# An antibody Fv against an HMA domain, side chain by side chain

The target, an HMA domain-containing protein: MQVQVEGMSCGHCVKAVTRAIIERDPNAKVNVDLGAGSVDVQSGLSAAEVSAAITEAGYTVRGTQT

The starting antibody Fv: VH: EVQLLESGGGLVQPGGSLRLSCAASGFTFSDDDMSWVRQAPGKGLEWVSSIMVGGSRTYYADSVKGRFTISRDNSKNTLYLQMNSLRAEDTAVYYCARDAFYDPGNPNAEGVWGQGTTVTVSS VL: QAVLTQPASLSASPGASASLTCTLRSGINVGRRIIYWYQQKPGSPPQYLLRYFSDSNKQQGSGVPSRFSGSKDASANAGILLISGLQSEDEADYYCMIYRYLREVFGGGTKLTVL

Backbone model:
Amino acid sequence: MQVQVEGMSCGHCVKAVTRAIIERDPNAKVNVDLGAGSVDVQSGLSAAEVSAAITEAGYTVRGTQT
Amino acid sequence: EVQLLESGGGLVQPGGSLRLSCAASGFTFSDDDMSWVRQAPGKGLEWVSSIMVGGSRTYYADSVKGRFTISRDNSKNTLYLQMNSLRAEDTAVYYCARDAFYDPGNPNAEGVWGQGTTVTVSS
Amino acid sequence: QAVLTQPASLSASPGASASLTCTLRSGINVGRRIIYWYQQKPGSPPQYLLRYFSDSNKQQGSGVPSRFSGSKDASANAGILLISGLQSEDEADYYCMIYRYLREVFGGGTKLTVL
Repeated sequence: MQVQVEGMSCGHCVKAVTRAIIERDPNAKVNVDLGAGSVDVQSGLSAAEVSAAITEAGYTVRGTQT
Repeated sequence: EVQLLESGGGLVQPGGSLRLSCAASGFTFSDDDMSWVRQAPGKGLEWVSSIMVGGSRTYYADSVKGRFTISRDNSKNTLYLQMNSLRAEDTAVYYCARDAFYDPGNPNAEGVWGQGTTVTVSS
Repeated sequence: QAVLTQPASLSASPGASASLTCTLRSGINVGRRIIYWYQQKPGSPPQYLLRYFSDSNKQQGSGVPSRFSGSKDASANAGILLISGLQSEDEADYYCMIYRYLREVFGGGTKLTVL
């Protein structure tokens, strides 16, 4: 799935977003595209669960694509 | 060898302030998330606060939010905890810790704890 | 309801095994969480022992004897720290921890006595 995330302006944001997802699925594969403001997630988590994880890490989710 | 050395503890009256410091060595401090964990006398471990790499994200236990501020100075390899409006229930040993969170990019990294510094809040 | 529940105490004989449980609250699935374990001897700071997610995703802390290991009991929704071949030096407090909402959540700890 792909998630659109506001406020990811630096490499430190990559680690924070990745950590939020890994906390809920340690086997998830996470790729962050800072230029597009997007996060690609390969996981057993639902789009709602991924969005909740990112929001609780302090970032704003704009939308999701499956 | 990874080492964390806390300082700044002491005796303080309710409503007072203290600033704790934690000097880090033996690892690239700027690459790691850091936390403070406390232990009241005879009690278990209680997470207090965490600061992410770069300092852009900070998290606090509800019991300290608004009173405590975590910060870091990567040029000095030092973690800080500014504690304001101290209460008797803040009495504890405060431990500095390198965050243990599993990192798939560095799976062999592990959490490290300092020796602790004692804060006593008493009239 | 506490997020992590540990028995307050456990006793075992030297040479025996001790199985320390860390039960997660209803609604938090142990199968989706890494369980972190720490040992604290009297008068000393806590020390990292190990983390366990699965047999293919786990890590022993540096210098931690192989007789310490992690596992999970899915039916009890619990993480397990197994200490085999108990020695008197294993007498300590043991804490489990998980990350939840990027916060560190500790169990109440188990005092292990070796008699």

The site centered on a target helix running from His12 to Arg24 and the following loop, with Pro26 and Asn27. Target Leu45, Glu49, Glu56 and Ala57 lay alongside. The heavy chain (HC) covered the helix around Lys15, Arg19 and Ile22, while the light chain (LC) gathered around Glu23 and the loop.

Antibody residues here always carry HC or LC and are numbered sequentially along each chain; residues without a chain label belong to the target. All structures and outcomes came from computation, and none was measured.

## The helix face around Arg19 and Glu23

HC Asp33Lys + LC Asn57Phe was predicted to impair binding severely. HC Asp33 had formed a salt bridge with Arg19, whereas LC Asn57 had only grazed Pro26 and Asn27. The mutant could not be placed reliably on the target. Repulsion between the new lysine and Arg19 was a plausible cause, although the two mutations were not tested separately.

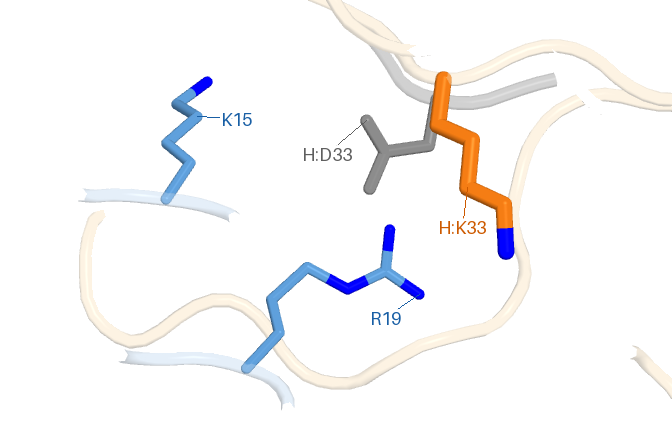
HC Asp33Lys beside target Lys15 and Arg19, with the old side chain in gray, the new one in orange and target residues in blue. The close-ups each come from a single predicted structure, whose polar contacts are dashed; only those that persist from model to model count as bonds in the text.

LC Tyr101Asn was predicted to be neutral. Asparagine preserved both the backbone hydrogen bond to Glu23 and the packing against Glu56, suggesting that neither needed an aromatic ring. An added hydrogen bond to Arg24 brought no clear advantage, and the starting design remained the running best.

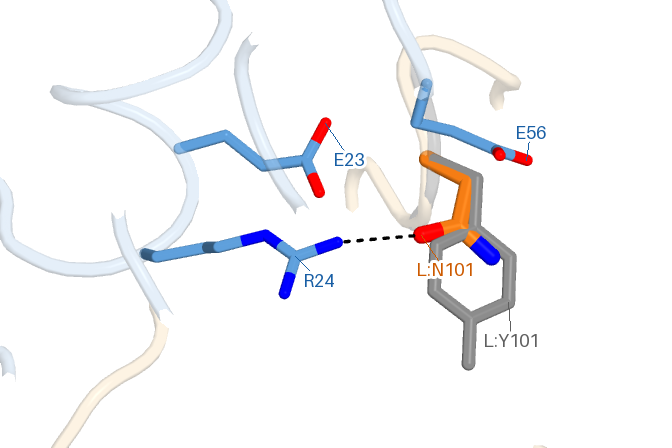
LC Tyr101Asn with target Glu23, Arg24 and Glu56.

For HC Pro104Ala, the predicted effect was negative. Proline had rested against Ile22, but alanine made no lasting contact with the target. Among other shifts, HC Tyr102 also let go of Ile22, so the rigid proline may have shaped the loop as well as supplying a nonpolar surface.

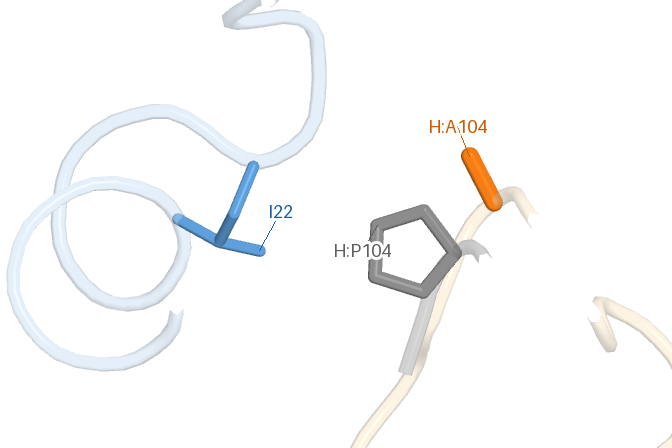
HC Pro104Ala with target Ile22.

HC Phe101Asp was predicted to be highly damaging. The phenyl ring had lain across Arg19, Ile22 and Glu23, and no trustworthy arrangement of the complex emerged without it. Aspartate could in principle pair with arginine, but here it probably sacrificed a broad packing surface while bringing negative charge close to Glu23.

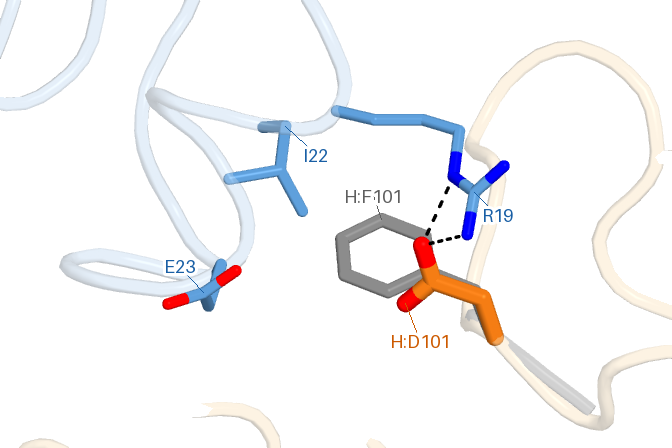
HC Phe101Asp with target Arg19, Ile22 and Glu23.

## Along the site from His12 to Pro26

HC Gly54Asp was predicted to be tolerated. Where glycine had hardly reached His12, aspartate packed against it and formed a hydrogen bond. Other contacts came and went, with HC Met52 leaving Arg19 and HC Val53 leaving His12. Gains and losses apparently balanced, and the mutation was not kept.

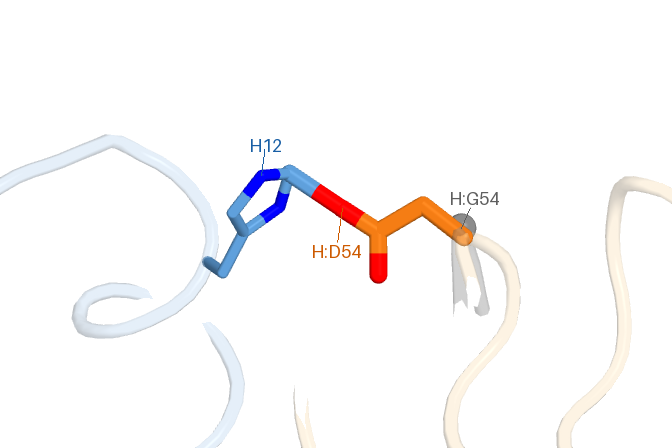
HC Gly54Asp near target His12, with the old binder superimposed on the new pose.

LC Ile34Leu was predicted to be harmless. Leucine sat against Pro26 as isoleucine had, in keeping with their similar size and nonpolar character. HC Arg57 lost its hydrogen bond to the Gly58 backbone and HC Tyr102 slipped off Ile22, without evident cost. The running best did not change.

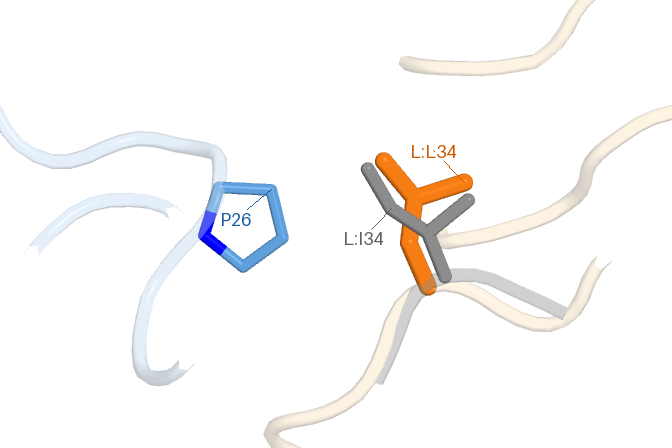
LC Ile34Leu with target Pro26.

The pair HC Tyr102Val + HC Pro104Ile was predicted to be deleterious. Tyrosine had touched Ile22 and Pro26, and proline had touched Ile22, but neither replacement held a steady contact. A new hydrogen bond from LC Asn57 to the Pro26 backbone did not compensate. Since both replacements were hydrophobic, shape and reach seemed to matter on this patch.

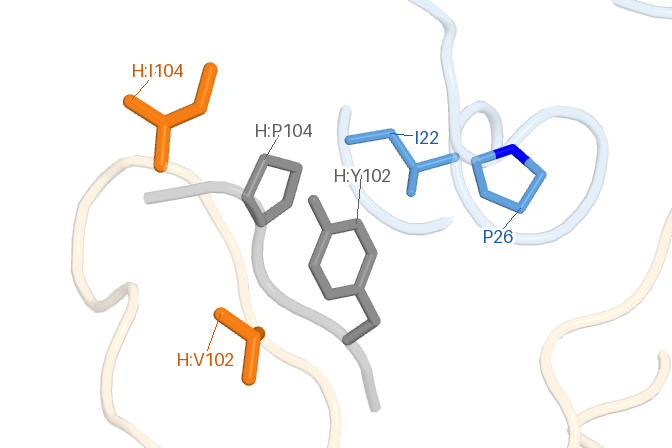
HC Tyr102Val + HC Pro104Ile with target Ile22 and Pro26.

HC Met52Trp was predicted to improve binding. Methionine had packed against Arg19 alone, while tryptophan spread over Lys15, Ala16 and Arg19. Its flat indole probably suited the surface formed by a small alanine between long side chains. HC Ser56 also gained contact with His12, and LC Arg32 with Leu45, although hydrogen bonds to Lys15 and Gly58 were lost. This mutant became the running best.

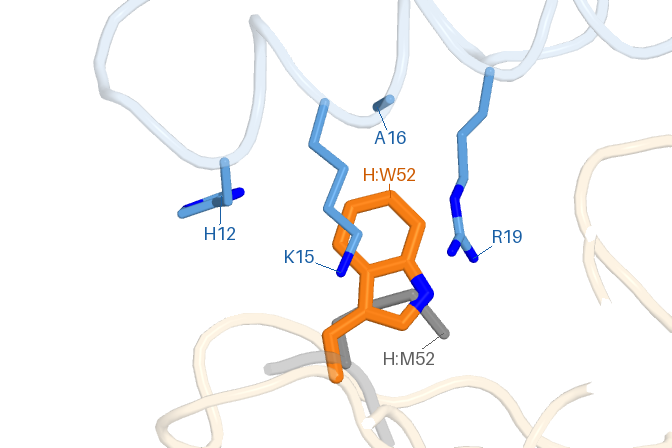
HC Met52Trp with target His12, Lys15, Ala16 and Arg19, the old binder overlaid on the new pose.

## The salt bridges and their surroundings

On the HC Trp52 background, HC Asp99Pro + LC Arg32Glu was predicted to be harmful. Proline gave up the aspartate's salt bridge to Arg19 and found no stable contact of its own. LC Arg32 had packed against Leu45 and paired with Glu49, whereas glutamate put a like charge beside Glu49. Either change could have accounted for the decline.

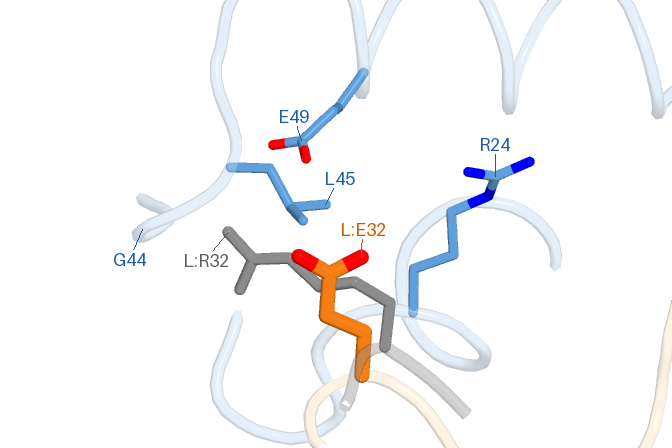
LC Arg32Glu with target Arg24, Gly44, Leu45 and Glu49.

The predicted effect of LC Arg32Tyr + LC Leu102Glu was negative. Tyrosine lay against Arg24, Leu45 and Glu49, replacing the salt bridge to Glu49 with a hydrogen bond. LC Leu102 had nestled among Ala16, Arg19, Ala20 and Ala57; glutamate formed a salt bridge with Arg19 but lost the alanines. A charge was probably a poor match for that nonpolar patch, though the tyrosine may have contributed.

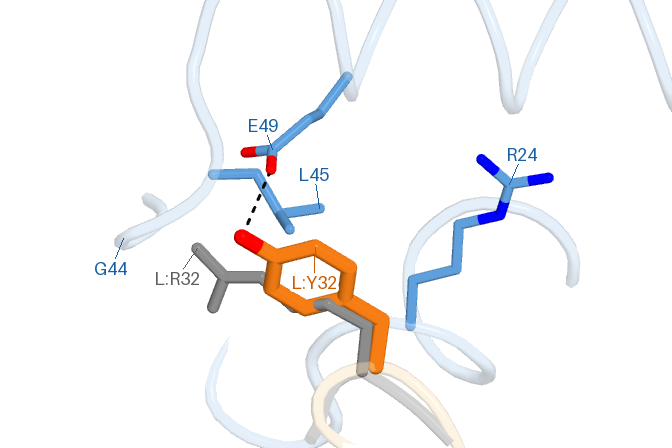
LC Arg32Tyr with target Arg24, Gly44, Leu45 and Glu49.

LC Tyr99Met was predicted to impair binding. Methionine packed against Glu23, which tyrosine had only brushed in the running best. However, HC Asp99 lost its salt bridge to Arg19, and HC Phe101 came away from Ile22 and Glu23. The tyrosine may therefore have served mainly to support the neighboring HC loop.

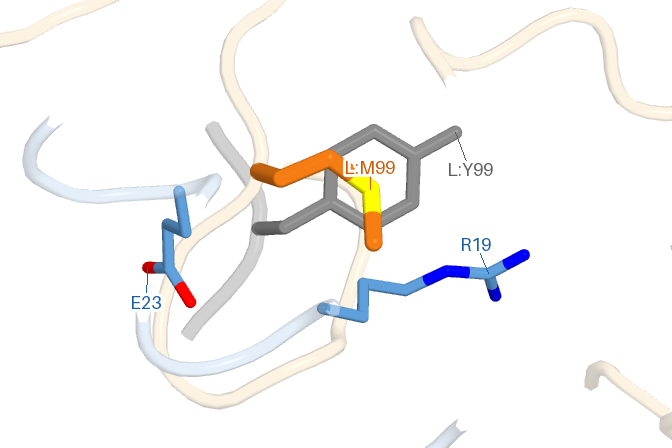
LC Tyr99Met with target Arg19 and Glu23.

HC Trp52Glu + LC Leu102Gly was predicted to be damaging. Together, tryptophan and leucine had covered Lys15, Ala16, Arg19, Ala20 and Ala57. Glutamate now scarcely reached Ala16, and glycine only skimmed Glu23. Lost packing was the likely explanation, and the glutamate found no salt bridge despite the basic residues nearby. HC Met52Trp alone remained the running best.

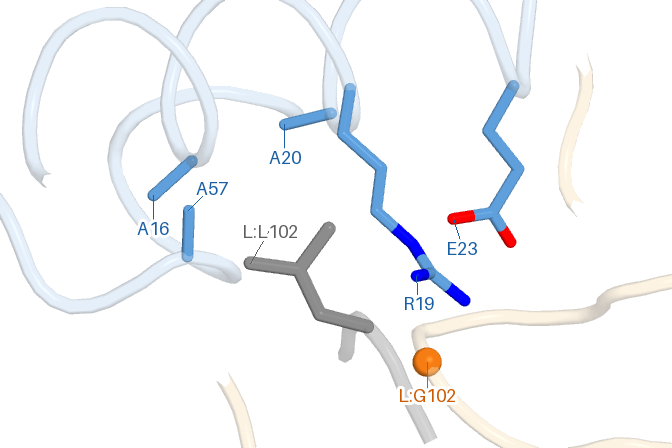
LC Leu102Gly with target Ala16, Arg19, Ala20, Glu23 and Ala57.

## The light chain at Glu23 and the Pro26 loop

LC Phe53His was predicted to be beneficial, and it joined HC Met52Trp in the running best. Histidine packed against Pro26 just as phenylalanine had. Elsewhere, HC Asp103 gained a salt bridge to Arg19, while LC Arg32 lost its bridge to Glu49 and some packing at Pro26 and Ala20 disappeared. These mixed changes did not clearly explain the gain.

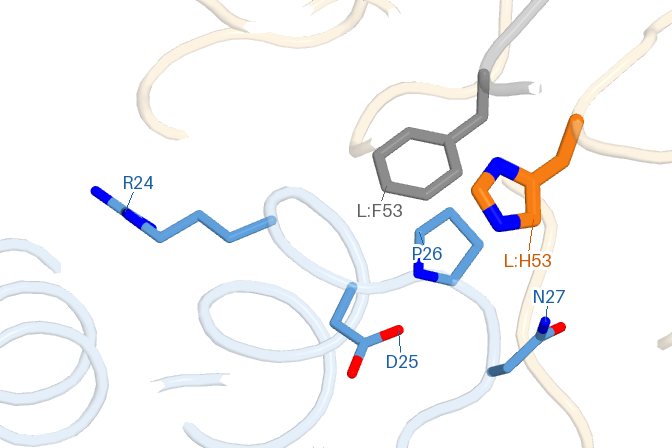
LC Phe53His with target Arg24, Asp25, Pro26 and Asn27.

Added to that design, LC Arg33Phe was predicted to be deleterious. Arginine had formed a salt bridge with Glu23, while phenylalanine made no persistent contact. The antibody also shifted on the target, and HC Asp33 and HC Trp52 both lost hold of Lys15. The arginine's charge may have helped orient the Fv, and it was retained.

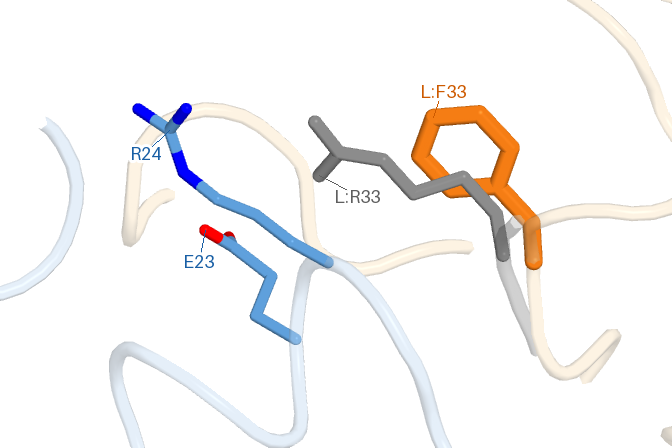
LC Arg33Phe with target Glu23 and Arg24.

LC Ile34Phe + LC Asn57His was predicted to be advantageous. Phenylalanine kept isoleucine's contact with Pro26 and added packing and a backbone hydrogen bond to Glu23. Histidine preserved asparagine's hydrogen bond to Asn27 while also leaning on Pro26 and Asn27. HC Tyr102 returned to Ile22 and Pro26, although the salt bridges from HC Asp103 to Arg19 and from LC Arg33 to Glu23 were lost. The larger rings plausibly enclosed the loop more fully, but neither could be credited alone. Both were kept.

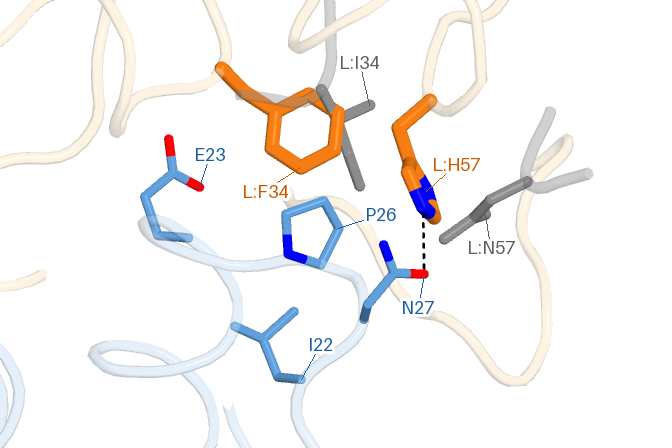
LC Ile34Phe + LC Asn57His with target Ile22, Glu23, Pro26 and Asn27.

## The interface as a whole

The best design overall carried HC Met52Trp + LC Ile34Phe + LC Phe53His + LC Asn57His, a combination predicted to improve binding greatly over the start.

Its sequence: VH: EVQLLESGGGLVQPGGSLRLSCAASGFTFSDDDMSWVRQAPGKGLEWVSSIWVGGSRTYYADSVKGRFTISRDNSKNTLYLQMNSLRAEDTAVYYCARDAFYDPGNPNAEGVWGQGTTVTVSS VL: QAVLTQPASLSASPGASASLTCTLRSGINVGRRFIYWYQQKPGSPPQYLLRYHSDSHKQQGSGVPSRFSGSKDASANAGILLISGLQSEDEADYYCMIYRYLREVFGGGTKLTVL

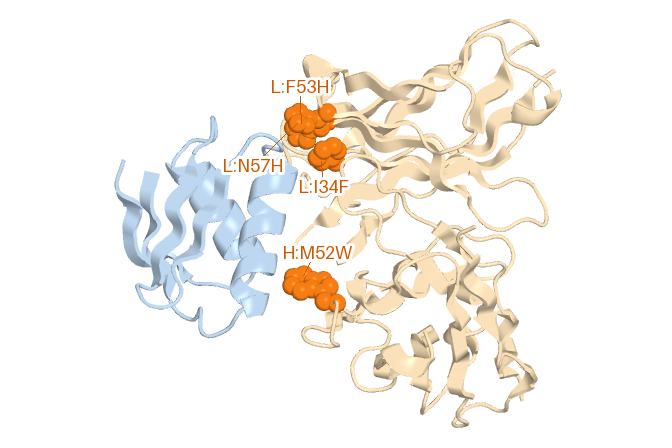
The whole final complex, with the target in pale blue, the binder in pale orange and side chains that differ from the start as orange spheres.

On the target helix, the predictions favored charge pairing surrounded by broad packing. Acidic HC Asp33 and HC Asp99 met Arg19, with the former also reaching Lys15. Aromatic HC Trp52 and HC Phe101 lay along the helix, LC Leu102 covered the alanine patch, and HC Tyr102 and HC Pro104 fitted against Ile22.

Around Pro26, they favored rings, including polar ones: LC Phe34, LC His53 and LC His57. In the final model, LC His53 hydrogen bonded to the backbone of Glu23 and Arg24, and LC His57 to Asn27. Positive charge suited the acidic flank, where LC Arg32 paired with Glu49 and LC Arg33 ended up with Glu56.

The mutants they disfavored placed like charges near Arg19 or Glu49, traded large packing residues for acidic or tiny ones, or removed likely supports such as HC Pro104, LC Arg33 and LC Tyr99. An extra hydrogen bond alone did not ensure a predicted gain. The more promising pattern was wider coverage of the helix and loop, with the charge pairs around Arg19 left intact.